# Fitting a two-helix minibinder to sporulation protein YabP

The target is sporulation protein YabP from Eubacteriales, possibly a single domain of it: MFGFIKRLTKPRNENSLRFKQEMADRMNGKHIKYVTERENDSDIVIGHDGCIAVRNGELILLSDGVVKFRVNVADMTASELMSLEGVILSGPDLENGSIYRTVIAYYKYYR

The starting binder has 83 residues: QQQEEEEEEEYDKFLPALDPIYAYIYIPYRNINASAASDDDDDDDAAASSASKEEEQRMARRLLSLLQSIREAYLALRRRRRQ

The binder's first helix lies across target strand residues T77, S79, I88, Y100 and T102 and the target loop from L81 to E85. Binder D19 hydrogen-bonds to that loop, while binder L18, Y22, L67 and R71 gather around its M82. Every structure and binding effect described here is inferred by computation, not observed in an experiment.

Each design adds binder substitutions to the best one so far, the working design, and is compared with it.

## 1. Y22H

Y22 hydrogen-bonds to target S79 and rests against target M82 and I88. Histidine here is predicted to destabilize the complex greatly, and no reliable binding mode emerges. The smaller, more polar ring probably covers those two hydrophobic side chains less well.

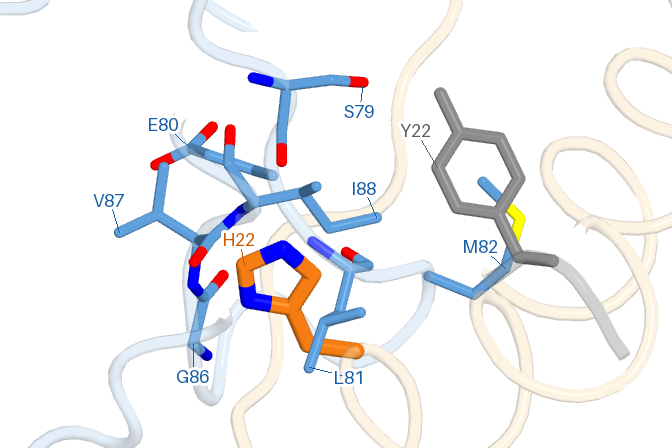
Y22H overlaid on the earlier pose near target S79, M82 and I88, with the old side chain gray, the new one orange and target residues blue. The close-ups each come from a single predicted structure, whose polar contacts are dashed; the text counts only contacts that most of the models share.

## 2. A34E

A34 lies against target Y100. With glutamate, predicted stability is essentially unchanged. E34 keeps that contact and finds no charged partner, suggesting spare room but little to gain from an acid. Alanine stays.

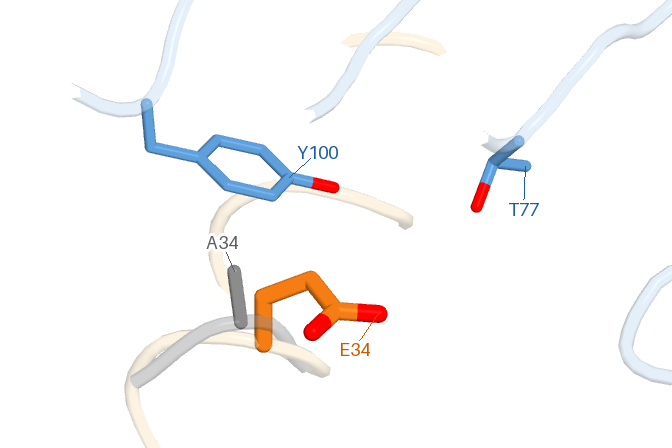
A34E with target T77 and Y100.

## 3. L15M, A23I, Y24P

L15 contacts target S83, A23 grazes target R38, I88 and I104, and Y24 skims target R38 and D41. The trio is predicted to destabilize the complex severely, leaving its geometry uncertain. Proline is the natural suspect because it interrupts helical hydrogen bonding, though the effects cannot be separated here.

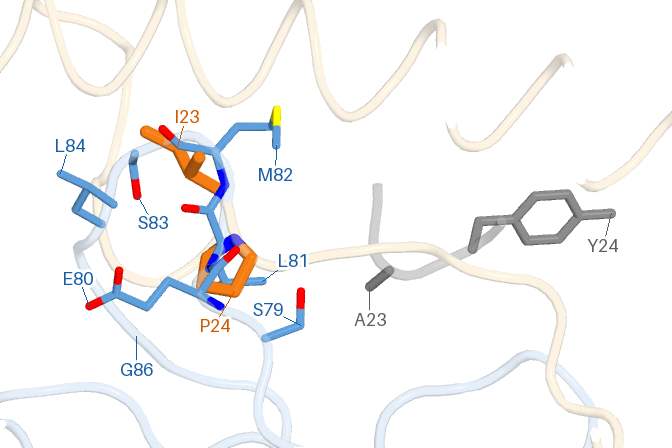
A23I and Y24P overlaid on the earlier pose beside target S79 to L84.

## 4. A34V, E72P, R79F

A34 touches target Y100, while E72 and R79, on the second helix, have no lasting target contacts. A large destabilization is predicted, with no dependable pose. P72 may distort its helix, although valine or phenylalanine could also contribute.

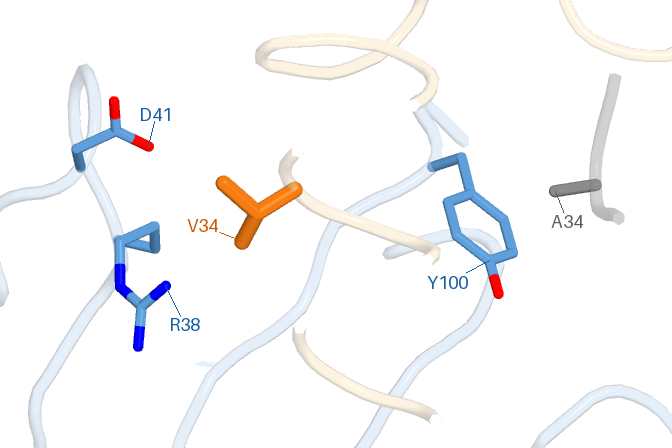
A34V overlaid on the earlier pose with target R38, D41 and Y100.

## 5. L15Q

L15 sits against S83 in the target loop. Glutamine alone is predicted to destabilize the complex sharply, and the binder cannot be placed reliably. A polar amide is probably a poor replacement for hydrophobic surface so near target M82.

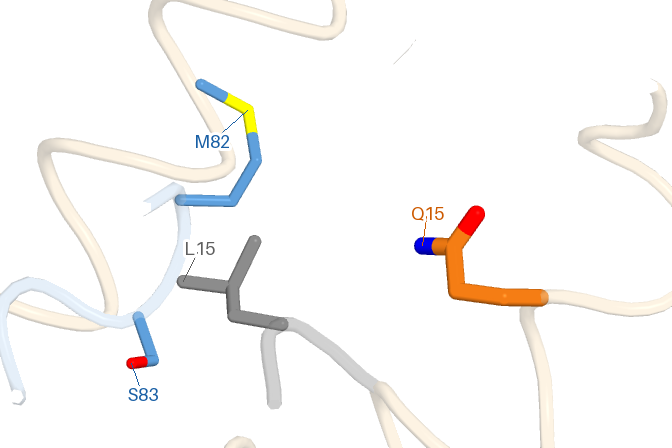
L15Q overlaid on the earlier pose with target M82 and S83.

## 6. L15M, N33V, S65A

Of these positions, only L15 has a steady contact, with target S83. The combination is predicted to stabilize the complex greatly and becomes the working design.

The pose shifts. M15 now meets target M82, A65 brushes target P11, and V33 stays clear of the interface. Near the target's N-terminus, binder E10 gains F4 and binder Y11 gains F4 and I5. Flexible, nonpolar methionine plausibly suits the loop, and alanine favors helices, but no substitution can be credited individually.

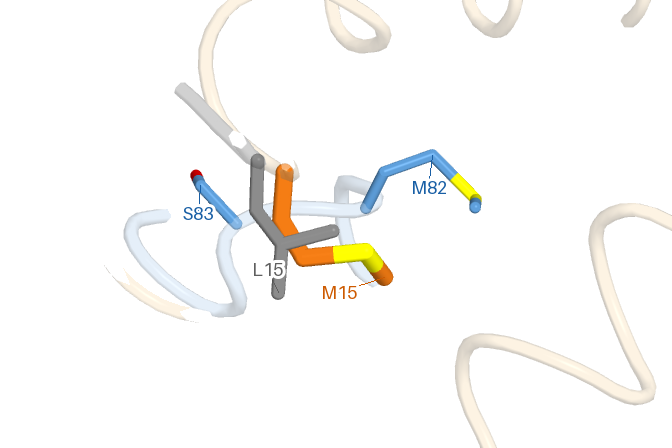
L15M with target M82 and S83.

## 7. Y11F, R30P, R71E

Y11 leans on target F4 and I5, and R30 on target T77. R71 forms a salt bridge with target E14, hydrogen-bonds to target S79 and the E80 backbone, and contacts target M82 and L84. These substitutions are predicted to destabilize the complex heavily, with no trustworthy pose. Either the charge reversal beside target E14 or the helical proline might be enough.

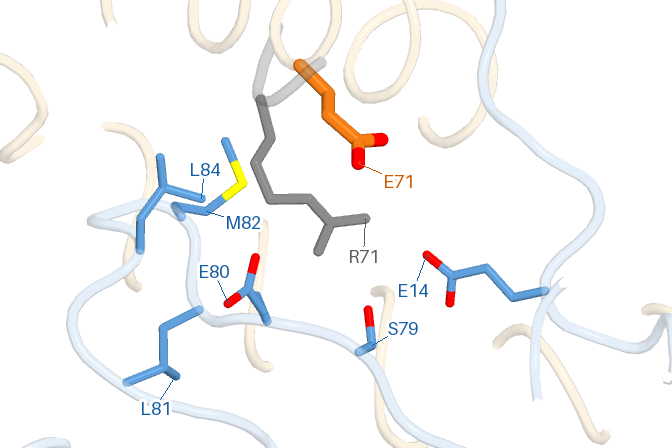
R71E overlaid on the earlier pose with target E14, S79, E80, M82 and L84.

## 8. D19N, A23G, R71M

D19 hydrogen-bonds to target S83 and the backbone of target M82 and S83, despite the like charge of target E85 nearby. A23 grazes target I88 and I104, and R71 holds the polar network just described. The prediction is a major destabilization, without a settled binding mode. Asparagine probably accepts the loop's hydrogen bonds less well, methionine cannot replace arginine's, and glycine may loosen the helix. Their shares are unknown.

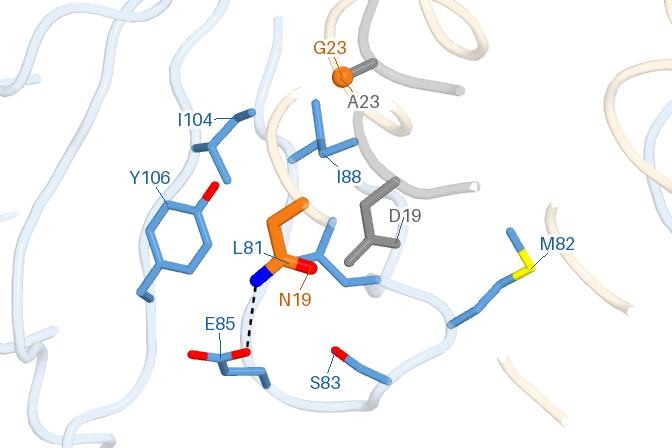
D19N and A23G with target M82, S83, E85, I88 and I104.

## 9. R30Y

R30 rests on target T77. Tyrosine leaves the complex about as stable as before in the prediction. Y30 keeps the contact, and binder R71 adds packing against target E80. Positive charge seems unnecessary at position 30, but the working design retains arginine.

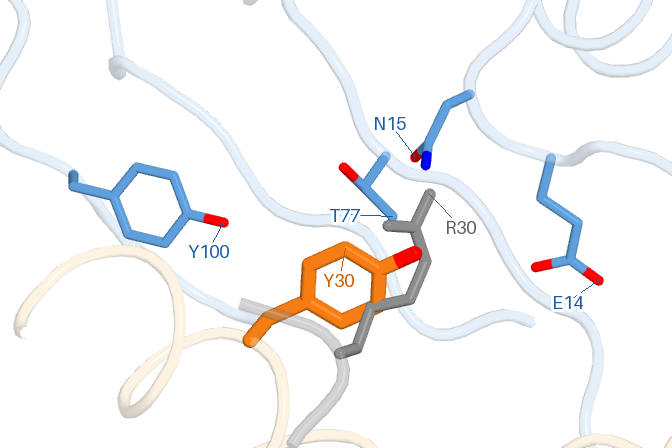
R30Y with target E14, N15, T77 and Y100.

## 10. N31R

N31 only just reaches target Y100. Arginine is predicted to stabilize the complex clearly and is carried forward.

R31 lies against target Y100, probably because its long chain and flat guanidinium group can cover an aromatic ring that asparagine scarcely reaches. Binder A34 also regains that ring and binder Y26 settles against target E14, while binder F14 loses target F2.

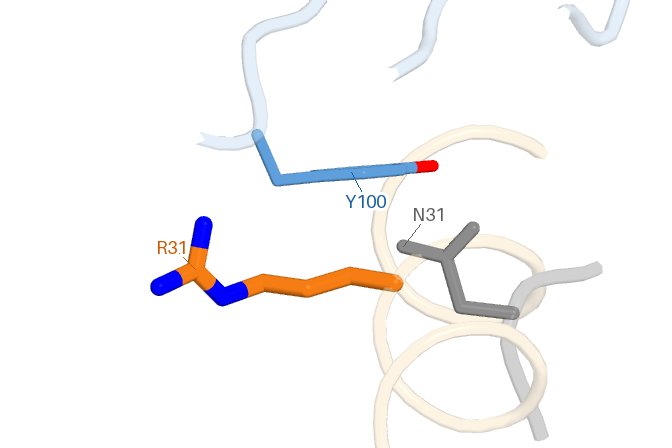
N31R with target Y100.

## 11. Y22H

In the updated working design, Y22 still touches target S79, M82 and I88. Histidine is again predicted to destabilize the complex greatly.

This time there is a pose, though a shifted one. H22 keeps those partners and adds a hydrogen bond to the target E80 backbone. Binder A23 gains target I88, and binder Y24 gains target R38 and D43. However, binder Y11 leaves target F4, D19 loses packing on target S83, and Y26 loses its bond to target E14. Tyrosine's larger ring may set the seating of the whole helix.

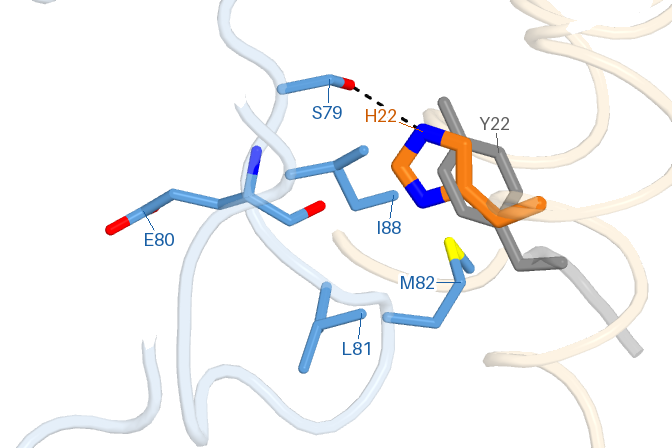
Y22H with target S79, E80, M82 and I88.

## 12. Y22H, Q68R, S69A

Besides Y22's contacts with target S79, M82 and I88, Q68 touches target P11, and S69 touches target L8 and hydrogen-bonds to the target T9 backbone. Together the substitutions are predicted to destabilize the complex by a wide margin.

H22 keeps its partners and R68 forms a salt bridge with target E14, but A69 merely brushes target I5. The pose moves, taking binder Y26 off target E14 and S79. Histidine alone could account for the result.

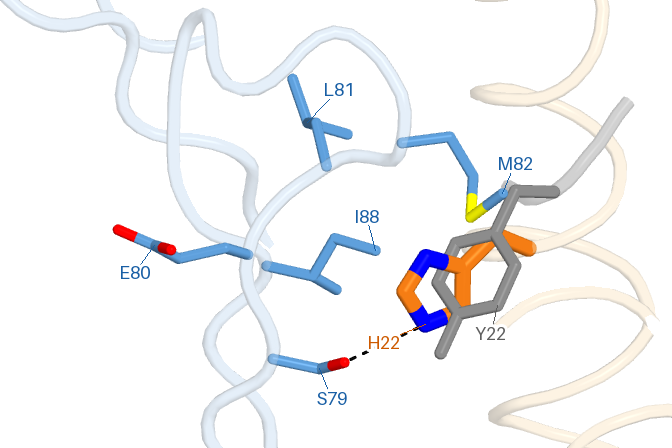
Y22H with the target segment S79 to M82 and I88.

## 13. R30A

R30 now hydrogen-bonds to target N15 and T77 and lies against the latter. Trimming it to alanine has no appreciable predicted effect on stability. A30 only skims target T77, S90 and Y100, and binder Y26 loses target E14. These polar contacts apparently contribute little, perhaps because water replaces them easily. R30 remains in the working design.

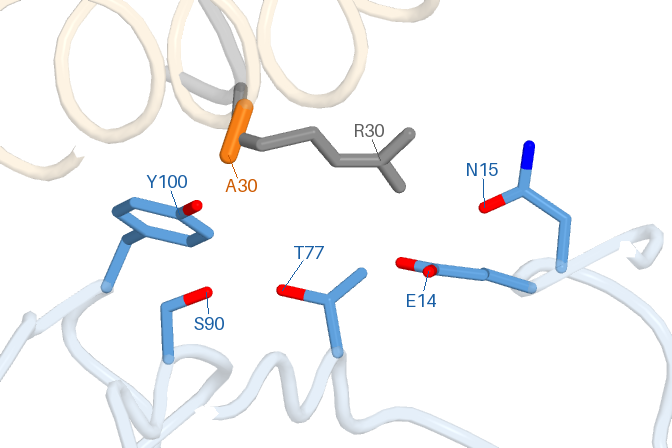
R30A with target N15, T77, S90 and Y100.

## 14. I27T, R61E, Q68R

I27 covers target I88 and T102, Q68 touches target P11, and R61 has no steady partner. The complex is predicted to be strongly destabilized.

T27 keeps target T102 but trades I88 for R38. R68 pairs with target E14, and E61 remains unengaged. Binder M15 gains target S83, while binder Y11, R31 and S69 lose packing on target F4, Y100 and L8, respectively. Lost hydrophobic contact probably contributes, and the salt bridge does not rescue the design.

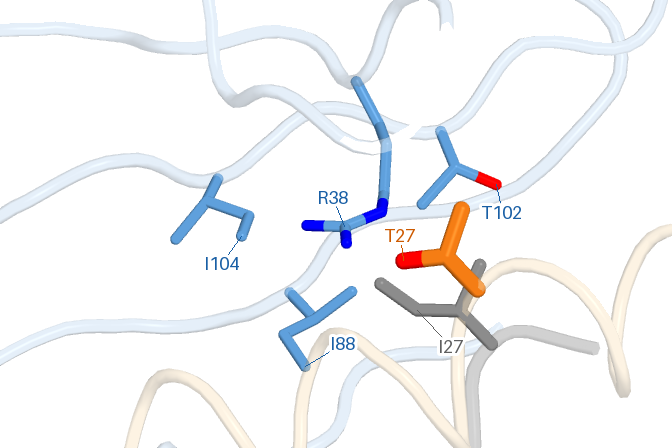
I27T with target R38, I88, T102 and I104.

## 15. Y22H, R30A, Q68R

The outgoing residues contact target S79, M82 and I88 (Y22), N15 and T77 (R30), and P11 (Q68). Once more, a large destabilization is predicted.

H22 retains its partners, A30 has none, and R68 bridges to target E14. As in design 12, the pose shifts, with binder Y24 meeting target R38 and binder Y26 leaving target E14 and S79. Since R30A is neutral alone, histidine is the likeliest cause.

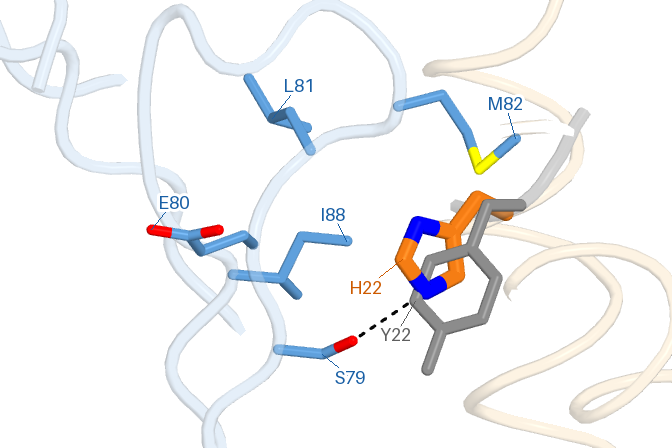
Y22H beside target S79, L81, M82 and I88.

## 16. Y22H, A23I, L63Q

Y22 sits on target S79, M82 and I88, A23 lightly touches target R38, I88 and I104, and L63 has no lasting target contact. This set is predicted to destabilize the complex severely, and no credible pose results. Beyond the cost of histidine, isoleucine may crowd the interface and glutamine may weaken the binder's own packing.

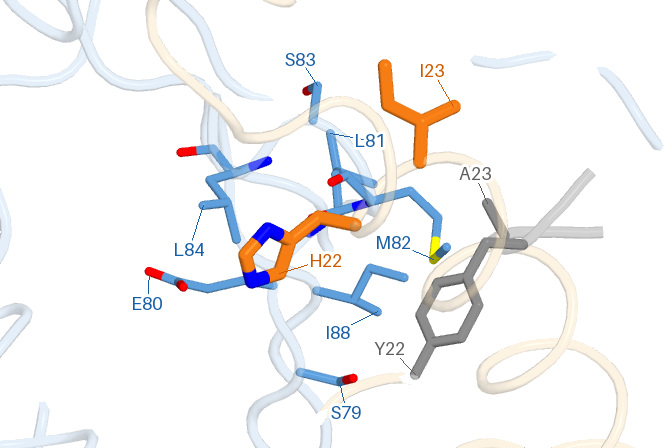
Y22H and A23I overlaid on the earlier pose with target S79 to L84 and I88.

## 17. I27Y, R31A, L67Y

I27 contacts target I88 and T102, R31 target Y100, and L67 target M82. Replacing all three is predicted to destabilize the complex greatly.

Y27 spreads over target T77, S79, I88 and S90, hydrogen-bonding to S90 and the T77 backbone. Y67 keeps target M82, but A31 loses target Y100. Binder Y26 leaves target E14 and S79, perhaps displaced by its bulky new neighbor. Removing the favorable arginine probably costs something too.

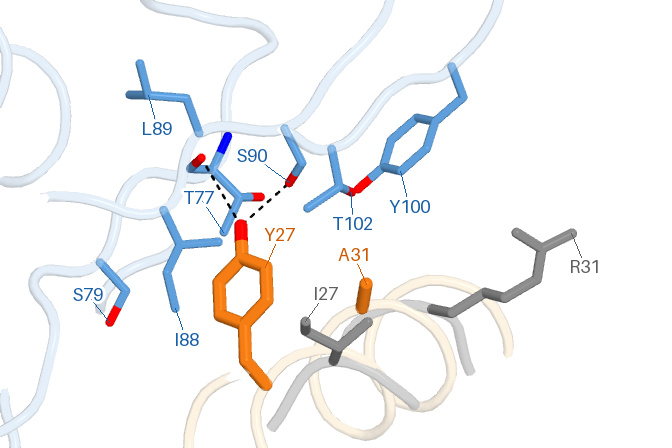
I27Y and R31A with target T77, S79, I88, S90 and Y100, the old binder overlaid on the new pose.

## 18. Y24P

Y24 makes only glancing contact with target R38. Proline is predicted to destabilize the complex drastically, leaving no reliable pose. With so little contact to lose, the likely cause is a disrupted helix between binder Y22 and I27. This could also explain design 3.

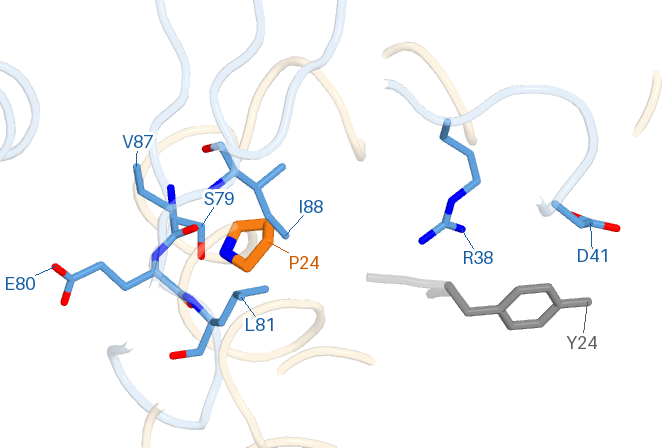
Y24P overlaid on the earlier pose with target R38, D41 and I88.

## 19. I27T

I27 rests against target I88 and T102. Threonine by itself is predicted to destabilize the complex clearly, though less than design 14 does.

T27 holds target T102 but loses I88, and binder R31 and A34 come off target Y100. New packing of binder F14 on target F2 and binder Y22 on target S79 does not compensate. Threonine keeps the branched shape but probably offers too little hydrophobic surface.

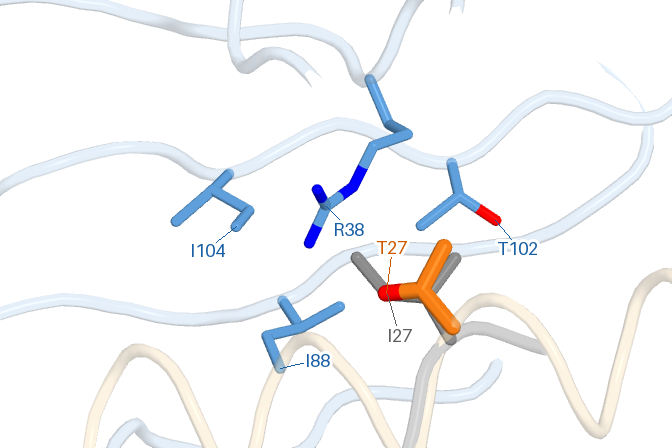
I27T beside target R38, I88, T102 and I104.

## What the predictions favor against YabP

The best design is design 10, carrying L15M, N31R, N33V and S65A: QQQEEEEEEEYDKFMPALDPIYAYIYIPYRRIVASAASDDDDDDDAAASSASKEEEQRMARRLLALLQSIREAYLALRRRRRQ

Its interface is modelled with confidence, and the complex is predicted to be much more stable than the starting one.

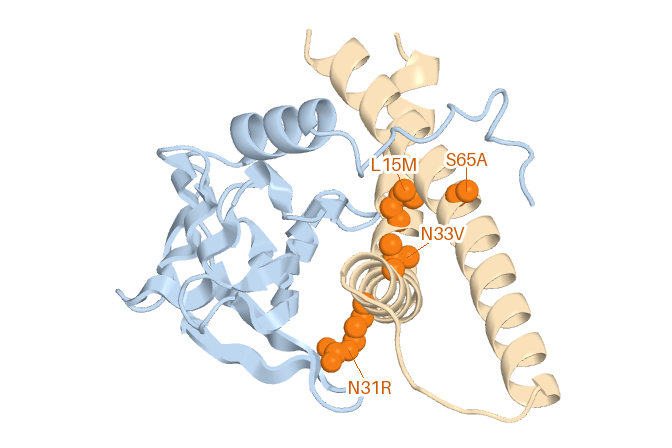
The final complex, with the target pale blue, the binder pale orange and side chains that differ from the start as orange spheres.

The predictions favor hydrophobic cover for target M82 and I88: a nonpolar residue such as methionine at binder position 15, tyrosine at 22 and isoleucine at 27, supported by L18, Y26 and L67. Arginine at 31 extends the interface to target Y100. Binder D19 and R71 supply hydrogen bonds to the target stretch from S79 to S83 and look worth keeping, though neither is changed alone. Binder position 30 tolerates tyrosine or alanine, and 34 tolerates glutamate, with no predicted gain.

The substitutions to avoid are prolines within the helices, histidine at 22, and polar replacements such as glutamine at 15 or threonine at 27. In these models, an added salt bridge or hydrogen bond does not make up for disturbing that central packing.